Nanobody design against a DUF2622 domain-containing protein

The target is a DUF2622 domain-containing protein from the Parcubacteria group, possibly one domain of a longer chain.

Target sequence: MKSYTVRIELQNSVLGDYEPLHAAMESAGFRKFIISDQGIKYKLPNGEYNISGNFDRATILSLSKNAVTTTNKNAEILVTESSGRTWANLKVIK

The site is mostly helical. One stretch presents Ala23, Ala24, Glu26, Ser27 and Ala28, and another presents Thr59, Ser62, Leu63, Asn66, Ala67, Thr69 and Thr70. Loops add Gly29, Arg31 and Phe55.

The binder is a nanobody, numbered sequentially along its chain, and it starts as: DVQLQESGGGLVQAGGSLRLSCAASGSINSFLVLGWWRQAPGKEREFVARIIVRSHTDLADSVKGRFTISIDSAENTLALQMNRLKPEDTAVYYCFAFGNGNYWGQGTQVTVSS

Modelled complex:
Amino acid sequence: MKSYTVRIELQNSVLGDYEPLHAAMESAGFRKFIISDQGIKYKLPNGEYNISGNFDRATILSLSKNAVTTTNKNAEILVTESSGRTWANLKVIK
Amino acid sequence: DVQLQESGGGLVQAGGSLRLSCAASGSINSFLVLGWWRQAPGKEREFVARIIVRSHTDLADSVKGRFTISIDSAENTLALQMNRLKPEDTAVYYCFAFGNGNYWGQGTQVTVSS
Repeated sequence: MKSYTVRIELQNSVLGDYEPLHAAMESAGFRKFIISDQGIKYKLPNGEYNISGNFDRATILSLSKNAVTTTNKNAEILVTESSGRTWANLKVIK
Repeated sequence: DVQLQESGGGLVQAGGSLRLSCAASGSINSFLVLGWWRQAPGKEREFVARIIVRSHTDLADSVKGRFTISIDSAENTLALQMNRLKPEDTAVYYCFAFGNGNYWGQGTQVTVSS
């Protein structure tokens, strides 16, 4: 079981261009939130996505590239296999 | 050009089981994500189950322990086994495929009577 954080920055974007990206990433299996050790869901910043499973980084990149293609935007994509994450000021959801 | 066709829907009493199948016109193993979504009357389409890269299974909390998703490569089909059905599972169920585009089936009605 590995956790991945994906950072996507849409190029030449305006306010609202990230809504289609969020929908596409969800369809590809990503979540816009992380869950704390206490089971609380926290919303990730725009352009940040979470996925866990028995994957490798190349597979996660492929999923991300395919999702970006559906937005008709160019994007910078960074995939990080995470050994842990910590945060401040993320909004609680649910 | 990919076509998805669902089958196996119908009327069933609460506590019963149904098995949905989704046939694909192209190789089903070529998709990165395969899954099932559903839409009840007056509600938005919601996620049910998916298989990511033919290995990782993800299920909605409301169906965990009751539904199982699988691929039959020999039949080129995606299946959803639905056990211990409840009236709130009543919906049109859609097959979904992702990889070089998004593809949806026409839907199959599942009705669970109390």

All structures and binding effects here are model predictions, not experimental findings. Each design is made from and compared with the parent sequence, the best so far. Edits are always in the binder.

Q: Phe98 in CDR3 rests against the target's Ala28, Asn66 and Ala67. What does Phe98Leu do?

A: Predicted affinity decreases, and the edit is dropped. The model cannot place this binder reliably. In these surroundings, the smaller leucine may fail to replace the ring's contacts.

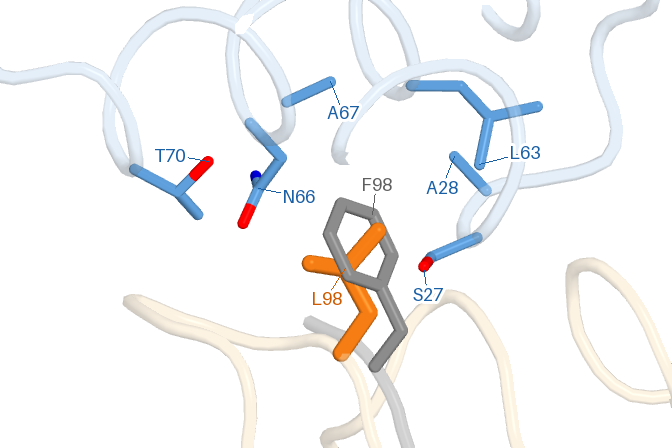
Phe98Leu near the target's Ala28, Asn66 and Ala67, with the old side chain in gray, the new one in orange and target residues in blue. The close-ups each come from a single predicted structure, whose polar contacts are dashed; a bond that most other predictions lack is treated as absent in the text.

Q: Phe96, also in CDR3, lies against the target's Ser27. How does Phe96Val fare?

A: It comes out behind in the prediction and is not kept. No dependable binding geometry emerges, perhaps because valine is too short to reach Ser27.

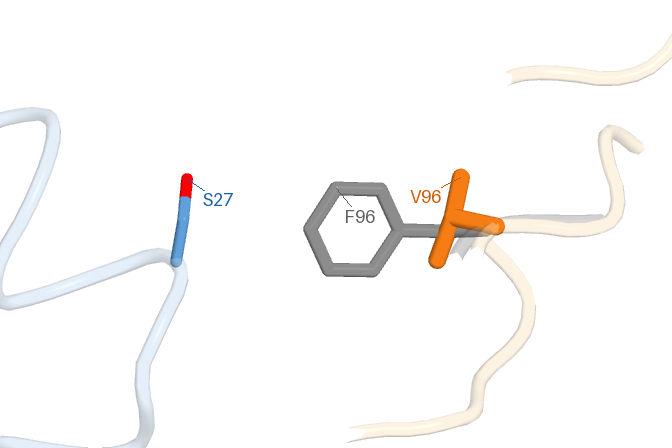
Phe96Val, overlaid on the parent's pose, with the target's Ser27.

Q: Val53 in CDR2 touches the target's Phe55 and Thr59. What follows from Val53Gly?

A: Computed binding goes down, so valine stays. The binder's placement is uncertain. Glycine removes a nonpolar side chain and loosens the backbone, and either change could be responsible.

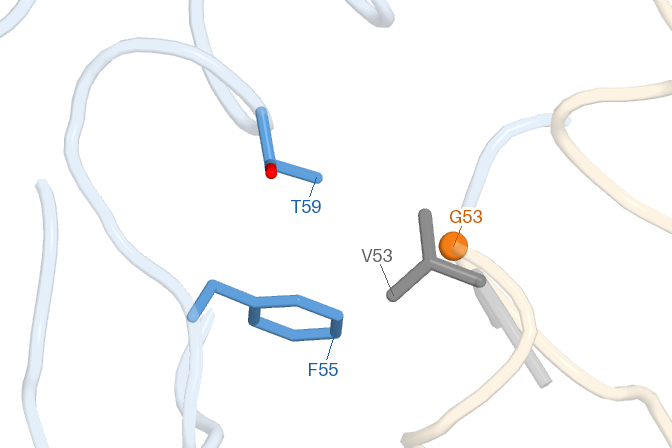
Val53Gly with the target's Phe55 and Thr59.

Q: Val33 in CDR1 sits against the target's Ala28. What is the effect of Val33Phe?

A: The design is predicted to bind worse and is set aside. Its position on the target is unresolved, though a ring could plausibly crowd a spot that accommodates valine.

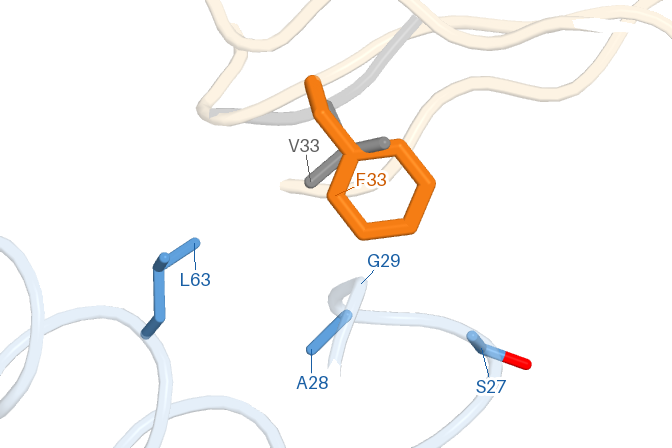
Val33Phe, overlaid on the parent's pose, near the target's Ser27, Ala28, Gly29 and Leu63.

Q: Leu32 in CDR1 contacts the target's Leu63 and Asn66. How does Leu32Ile compare?

A: The edit is computed to be unfavorable, and leucine remains. There is no trustworthy complex to inspect. The two residues are isomers, so shape or backbone preference probably matters here.

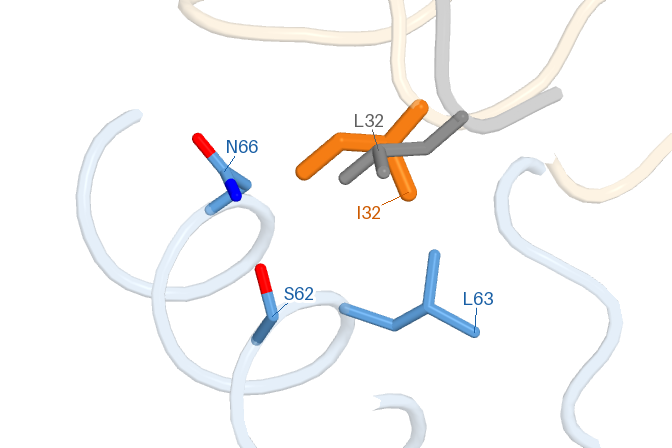
Leu32Ile near the target's Ser62, Leu63 and Asn66.

Q: Asn102 in CDR3 only grazes the target's Ser27 and Thr70. What happens with Asn102Asp?

A: Predicted affinity decreases, leaving the parent sequence unchanged. The model settles on no clear arrangement. A negative charge may be costly beside target residues that offer no opposite charge.

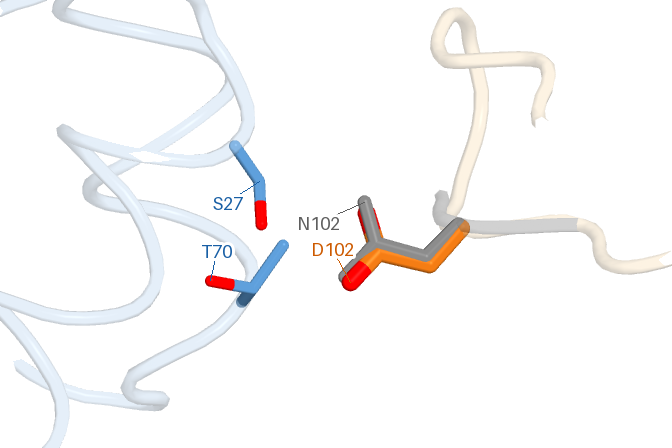
Asn102Asp, overlaid on the parent's pose, with the target's Ser27 and Thr70.

Q: Phe96 meets the target's Ser27, while Phe98 covers its Ala28, Asn66 and Ala67. What do Phe96Asp and Phe98Gln do together?

A: The pair comes out behind in the prediction and is discarded. No reliable pose is found. Polar groups may be hard to bury here, but the effects of the two edits cannot be separated.

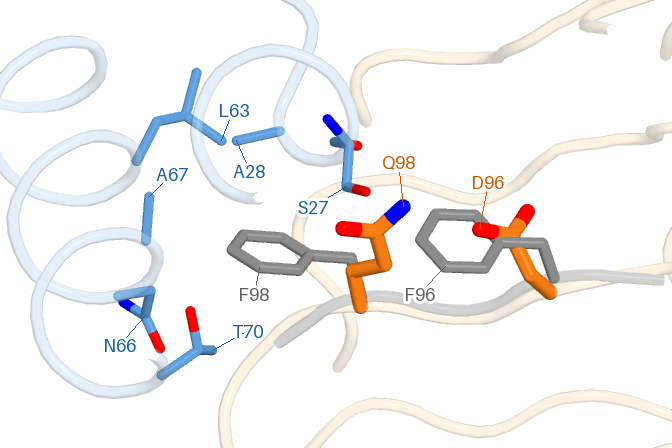
Phe96Asp and Phe98Gln, overlaid on the parent's pose, near the target's Ser27, Ala28, Asn66 and Ala67.

Q: The binder's Val33 contacts the target's Ala28. What does Val33Ala do?

A: Computed binding goes down, and the edit is not retained. The docking is again uncertain. Alanine may leave a gap where valine meets the helix.

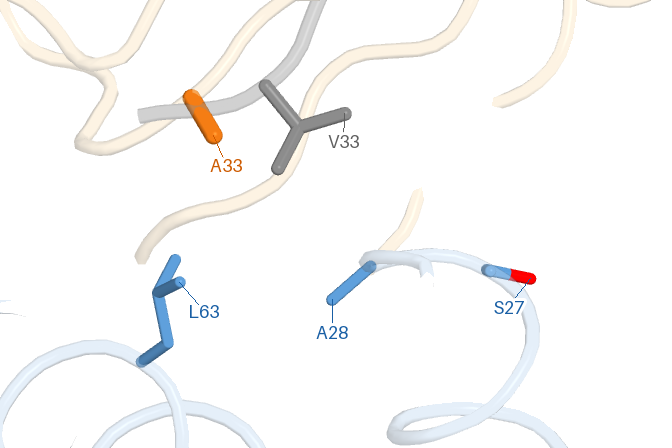
Val33Ala near the target's Ser27, Ala28 and Leu63.

Q: At the same contact with the target's Ala28, how does Val33Leu fare?

A: It is predicted to bind worse, with no convincing placement, and valine stays. Since smaller and larger replacements all lose, the position seems to need valine's compact, branched shape.

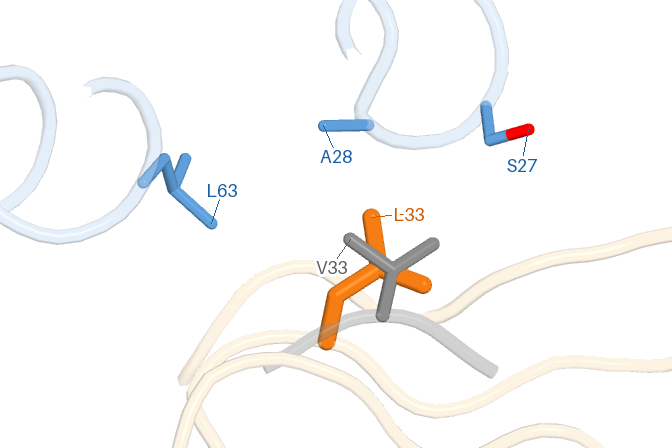
Val33Leu near the target's Ser27, Ala28 and Leu63.

Q: Leu32 touches the target's Leu63 and Asn66, and Asp58 in CDR2 forms a salt bridge with the target's Arg31. What comes of combining Leu32Phe and Asp58Pro?

A: The combination is computed to be unfavorable and is dropped. The model gives no firm picture of the complex. Added bulk, the lost charge or proline's backbone constraint could each contribute.

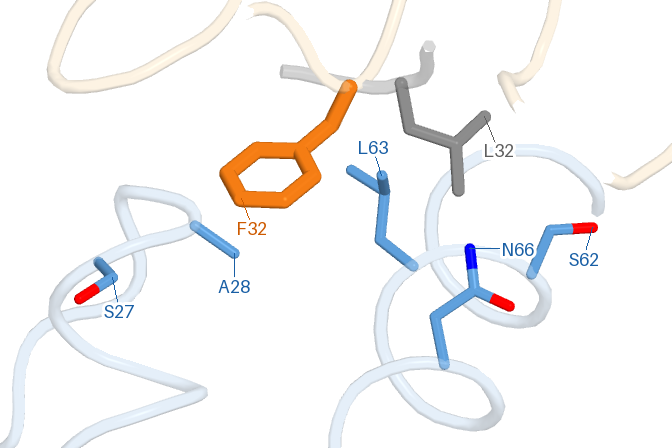
Leu32Phe, one of the two edits, near the target's Ser62, Leu63 and Asn66.

Q: The binder's Asn102 makes only faint contact with the target's Ser27 and Thr70. What does Asn102Met do?

A: Predicted affinity increases, and this design becomes the parent sequence. Met102 lightly brushes the target's Ala24, Ser27 and Thr70, and the binder's Arg50 is no longer close to the like-charged target Arg31. A flexible, nonpolar side chain may suit this edge better than asparagine or aspartate, though such light contacts do not fully explain the gain.

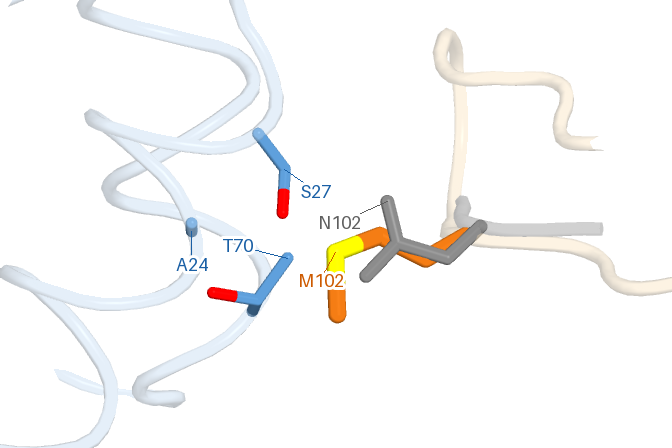
Asn102Met with the target's Ala24, Ser27 and Thr70.

Q: In the parent sequence carrying Met102, Phe96 lies on the target's Ser27 and Phe98 on its Ala28, Asn66 and Ala67. What is the result of Phe96Leu with Phe98Leu?

A: The design comes out ahead in the prediction, and both edits are carried forward. Leu96 still meets Ser27, while Leu98 now contacts the target's Ala24. The binder's Arg50 gains contact with Ala28, and its His56 and Gly101 gain hydrogen bonds to the target's Asn54 and Thr69, respectively. Lost are Val53's contact with the target's Phe55 and Asn100's backbone hydrogen bond to the target's Asn66.

Smaller side chains may let the binder settle differently against the helices. Phe98Leu alone loses in the starting sequence, so its effect appears to depend on Leu96, Met102 or both.

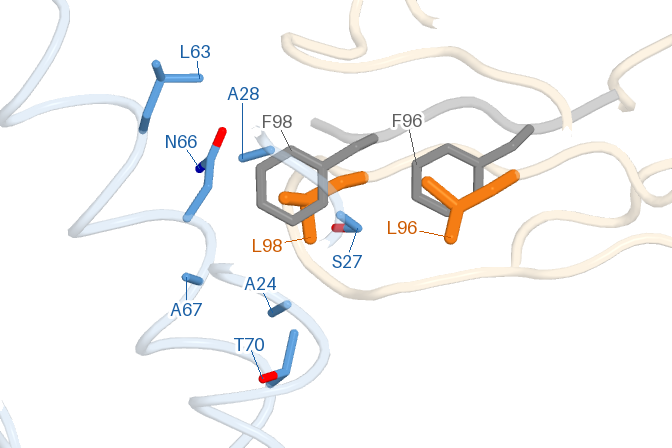
Phe96Leu and Phe98Leu near the target's Ala24, Ser27, Ala28, Asn66 and Ala67.

Q: The binder's Leu98 now touches the target's Ala24. What does Leu98Tyr do?

A: Computed binding goes down sharply, and leucine stays. Tyr98 lies against the target's Ala28, Asn66 and Ala67 and hydrogen-bonds to the backbone of Leu63 and Ala67. However, the binder loses the contacts of framework Trp37 with Ser27 and of Arg50 with Ala28, along with Gly101's hydrogen bond to Thr69. The bulky side chain probably gains its local bonds at the expense of the wider fit.

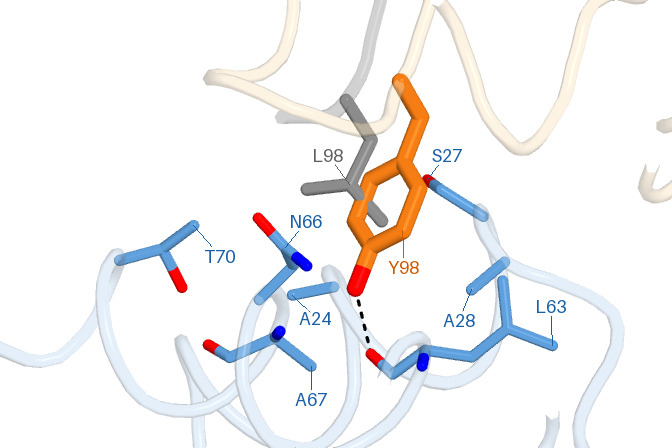
Leu98Tyr near the target's Ala24, Ala28, Leu63, Asn66 and Ala67.

Q: Starting again from Leu98 against the target's Ala24, how does Leu98Phe compare?

A: It is predicted to bind worse, so the parent sequence keeps Leu98. The ring returns to the target's Ala28, Asn66 and Ala67, and the binder's Val53 regains Phe55. Meanwhile, its Arg50 loses Ala28, Met102 loses a contact with Ala23, and Gly101 loses its bond to Thr69. This single edit shows that the model prefers leucine here when Leu96 and Met102 are present, possibly because a ring shifts the whole interface.

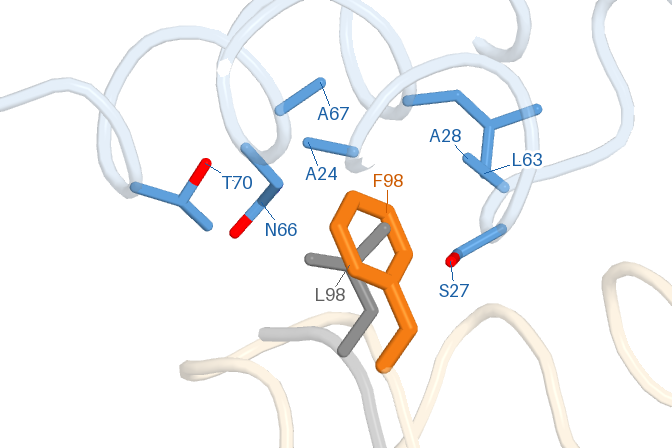
Leu98Phe near the target's Ala24, Ala28, Asn66 and Ala67.

Q: Ile52 in CDR2 rests against the target's Phe55 and Leu63. What follows from Ile52Leu?

A: The edit is computed to be favorable and joins the parent sequence. Leu52 keeps Leu63 and trades Phe55 for Ala28. The binder's Val53 gains Leu63, Leu98 gains Thr70, and Gly99 forms a backbone hydrogen bond to Asn66. In exchange, its Leu32 leaves Leu63, and the hydrogen bonds from Arg50 to the target's Glu26 backbone and from Gly101 to Thr69 disappear. Branching farther from the backbone may help leucine bridge the two helical stretches.

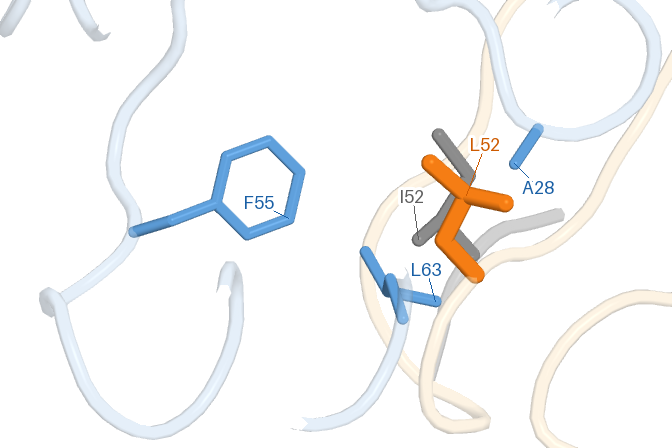
Ile52Leu with the target's Ala28, Phe55 and Leu63.

Q: Arg50 in CDR2 hydrogen-bonds to the backbone of the target's Ser27 and touches Ala28, while again lying near the positively charged target Arg31. What does Arg50Tyr do?

A: Predicted affinity decreases greatly, and arginine is retained. The model finds no credible bound arrangement. Arginine's reach and backbone hydrogen bond may be worth more than any relief from charge repulsion, or the rigid ring may simply not fit.

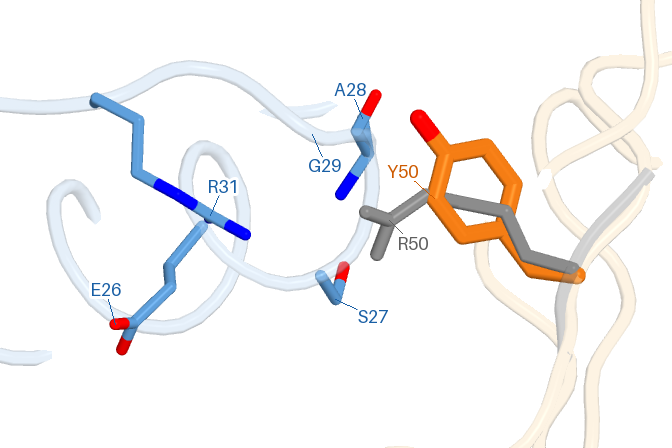
Arg50Tyr, overlaid on the parent's pose, near the target's Ser27, Ala28 and Arg31.

The best design overall carries Ile52Leu, Phe96Leu, Phe98Leu and Asn102Met. It is predicted to bind far better than the starting nanobody, and its interface is modelled with confidence.

Final sequence: DVQLQESGGGLVQAGGSLRLSCAASGSINSFLVLGWWRQAPGKEREFVARILVRSHTDLADSVKGRFTISIDSAENTLALQMNRLKPEDTAVYYCLALGNGMYWGQGTQVTVSS

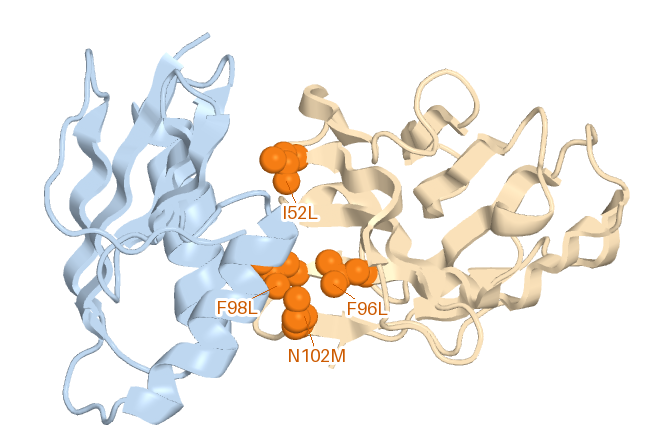
The final complex, with the target in pale blue, the binder in pale orange and the side chains that differ from the start as orange spheres.

For this target, the predictions favor medium-sized nonpolar side chains against the helices. In CDR3, Leu96 meets the target's Ser27, Leu98 spans Ala24, Asn66 and Thr70, and Met102 reaches Ala23. The two leucines are supported as a pair alongside Met102. In CDR2, Leu52 bridges Ala28 and Leu63, with Val53 against Thr59 and Leu63. In CDR1, the predictions favor keeping Val33 on Ala28 and Leu32 on Ser62.

Hydrogen bonds complete the modelled fit. The binder's Arg50 binds the backbone of the target's Ser27, while the backbone of Leu98 and Gly99 engages Asn66, with Gly99 also reaching Thr69. The binder's Trp37 on Ser27 and His56 on Phe55 add contacts that no edit tests.

The predictions disfavor aromatic rings at binder position 98 once Leu96 and Met102 are present, tyrosine at 50, glycine at 53, valine at 96, aspartate at 102, isoleucine at 32, and alanine, leucine or phenylalanine at 33. The paired edits Phe96Asp with Phe98Gln and Leu32Phe with Asp58Pro are also disfavored. Most of these losses come without a reliable structure, so their causes remain tentative.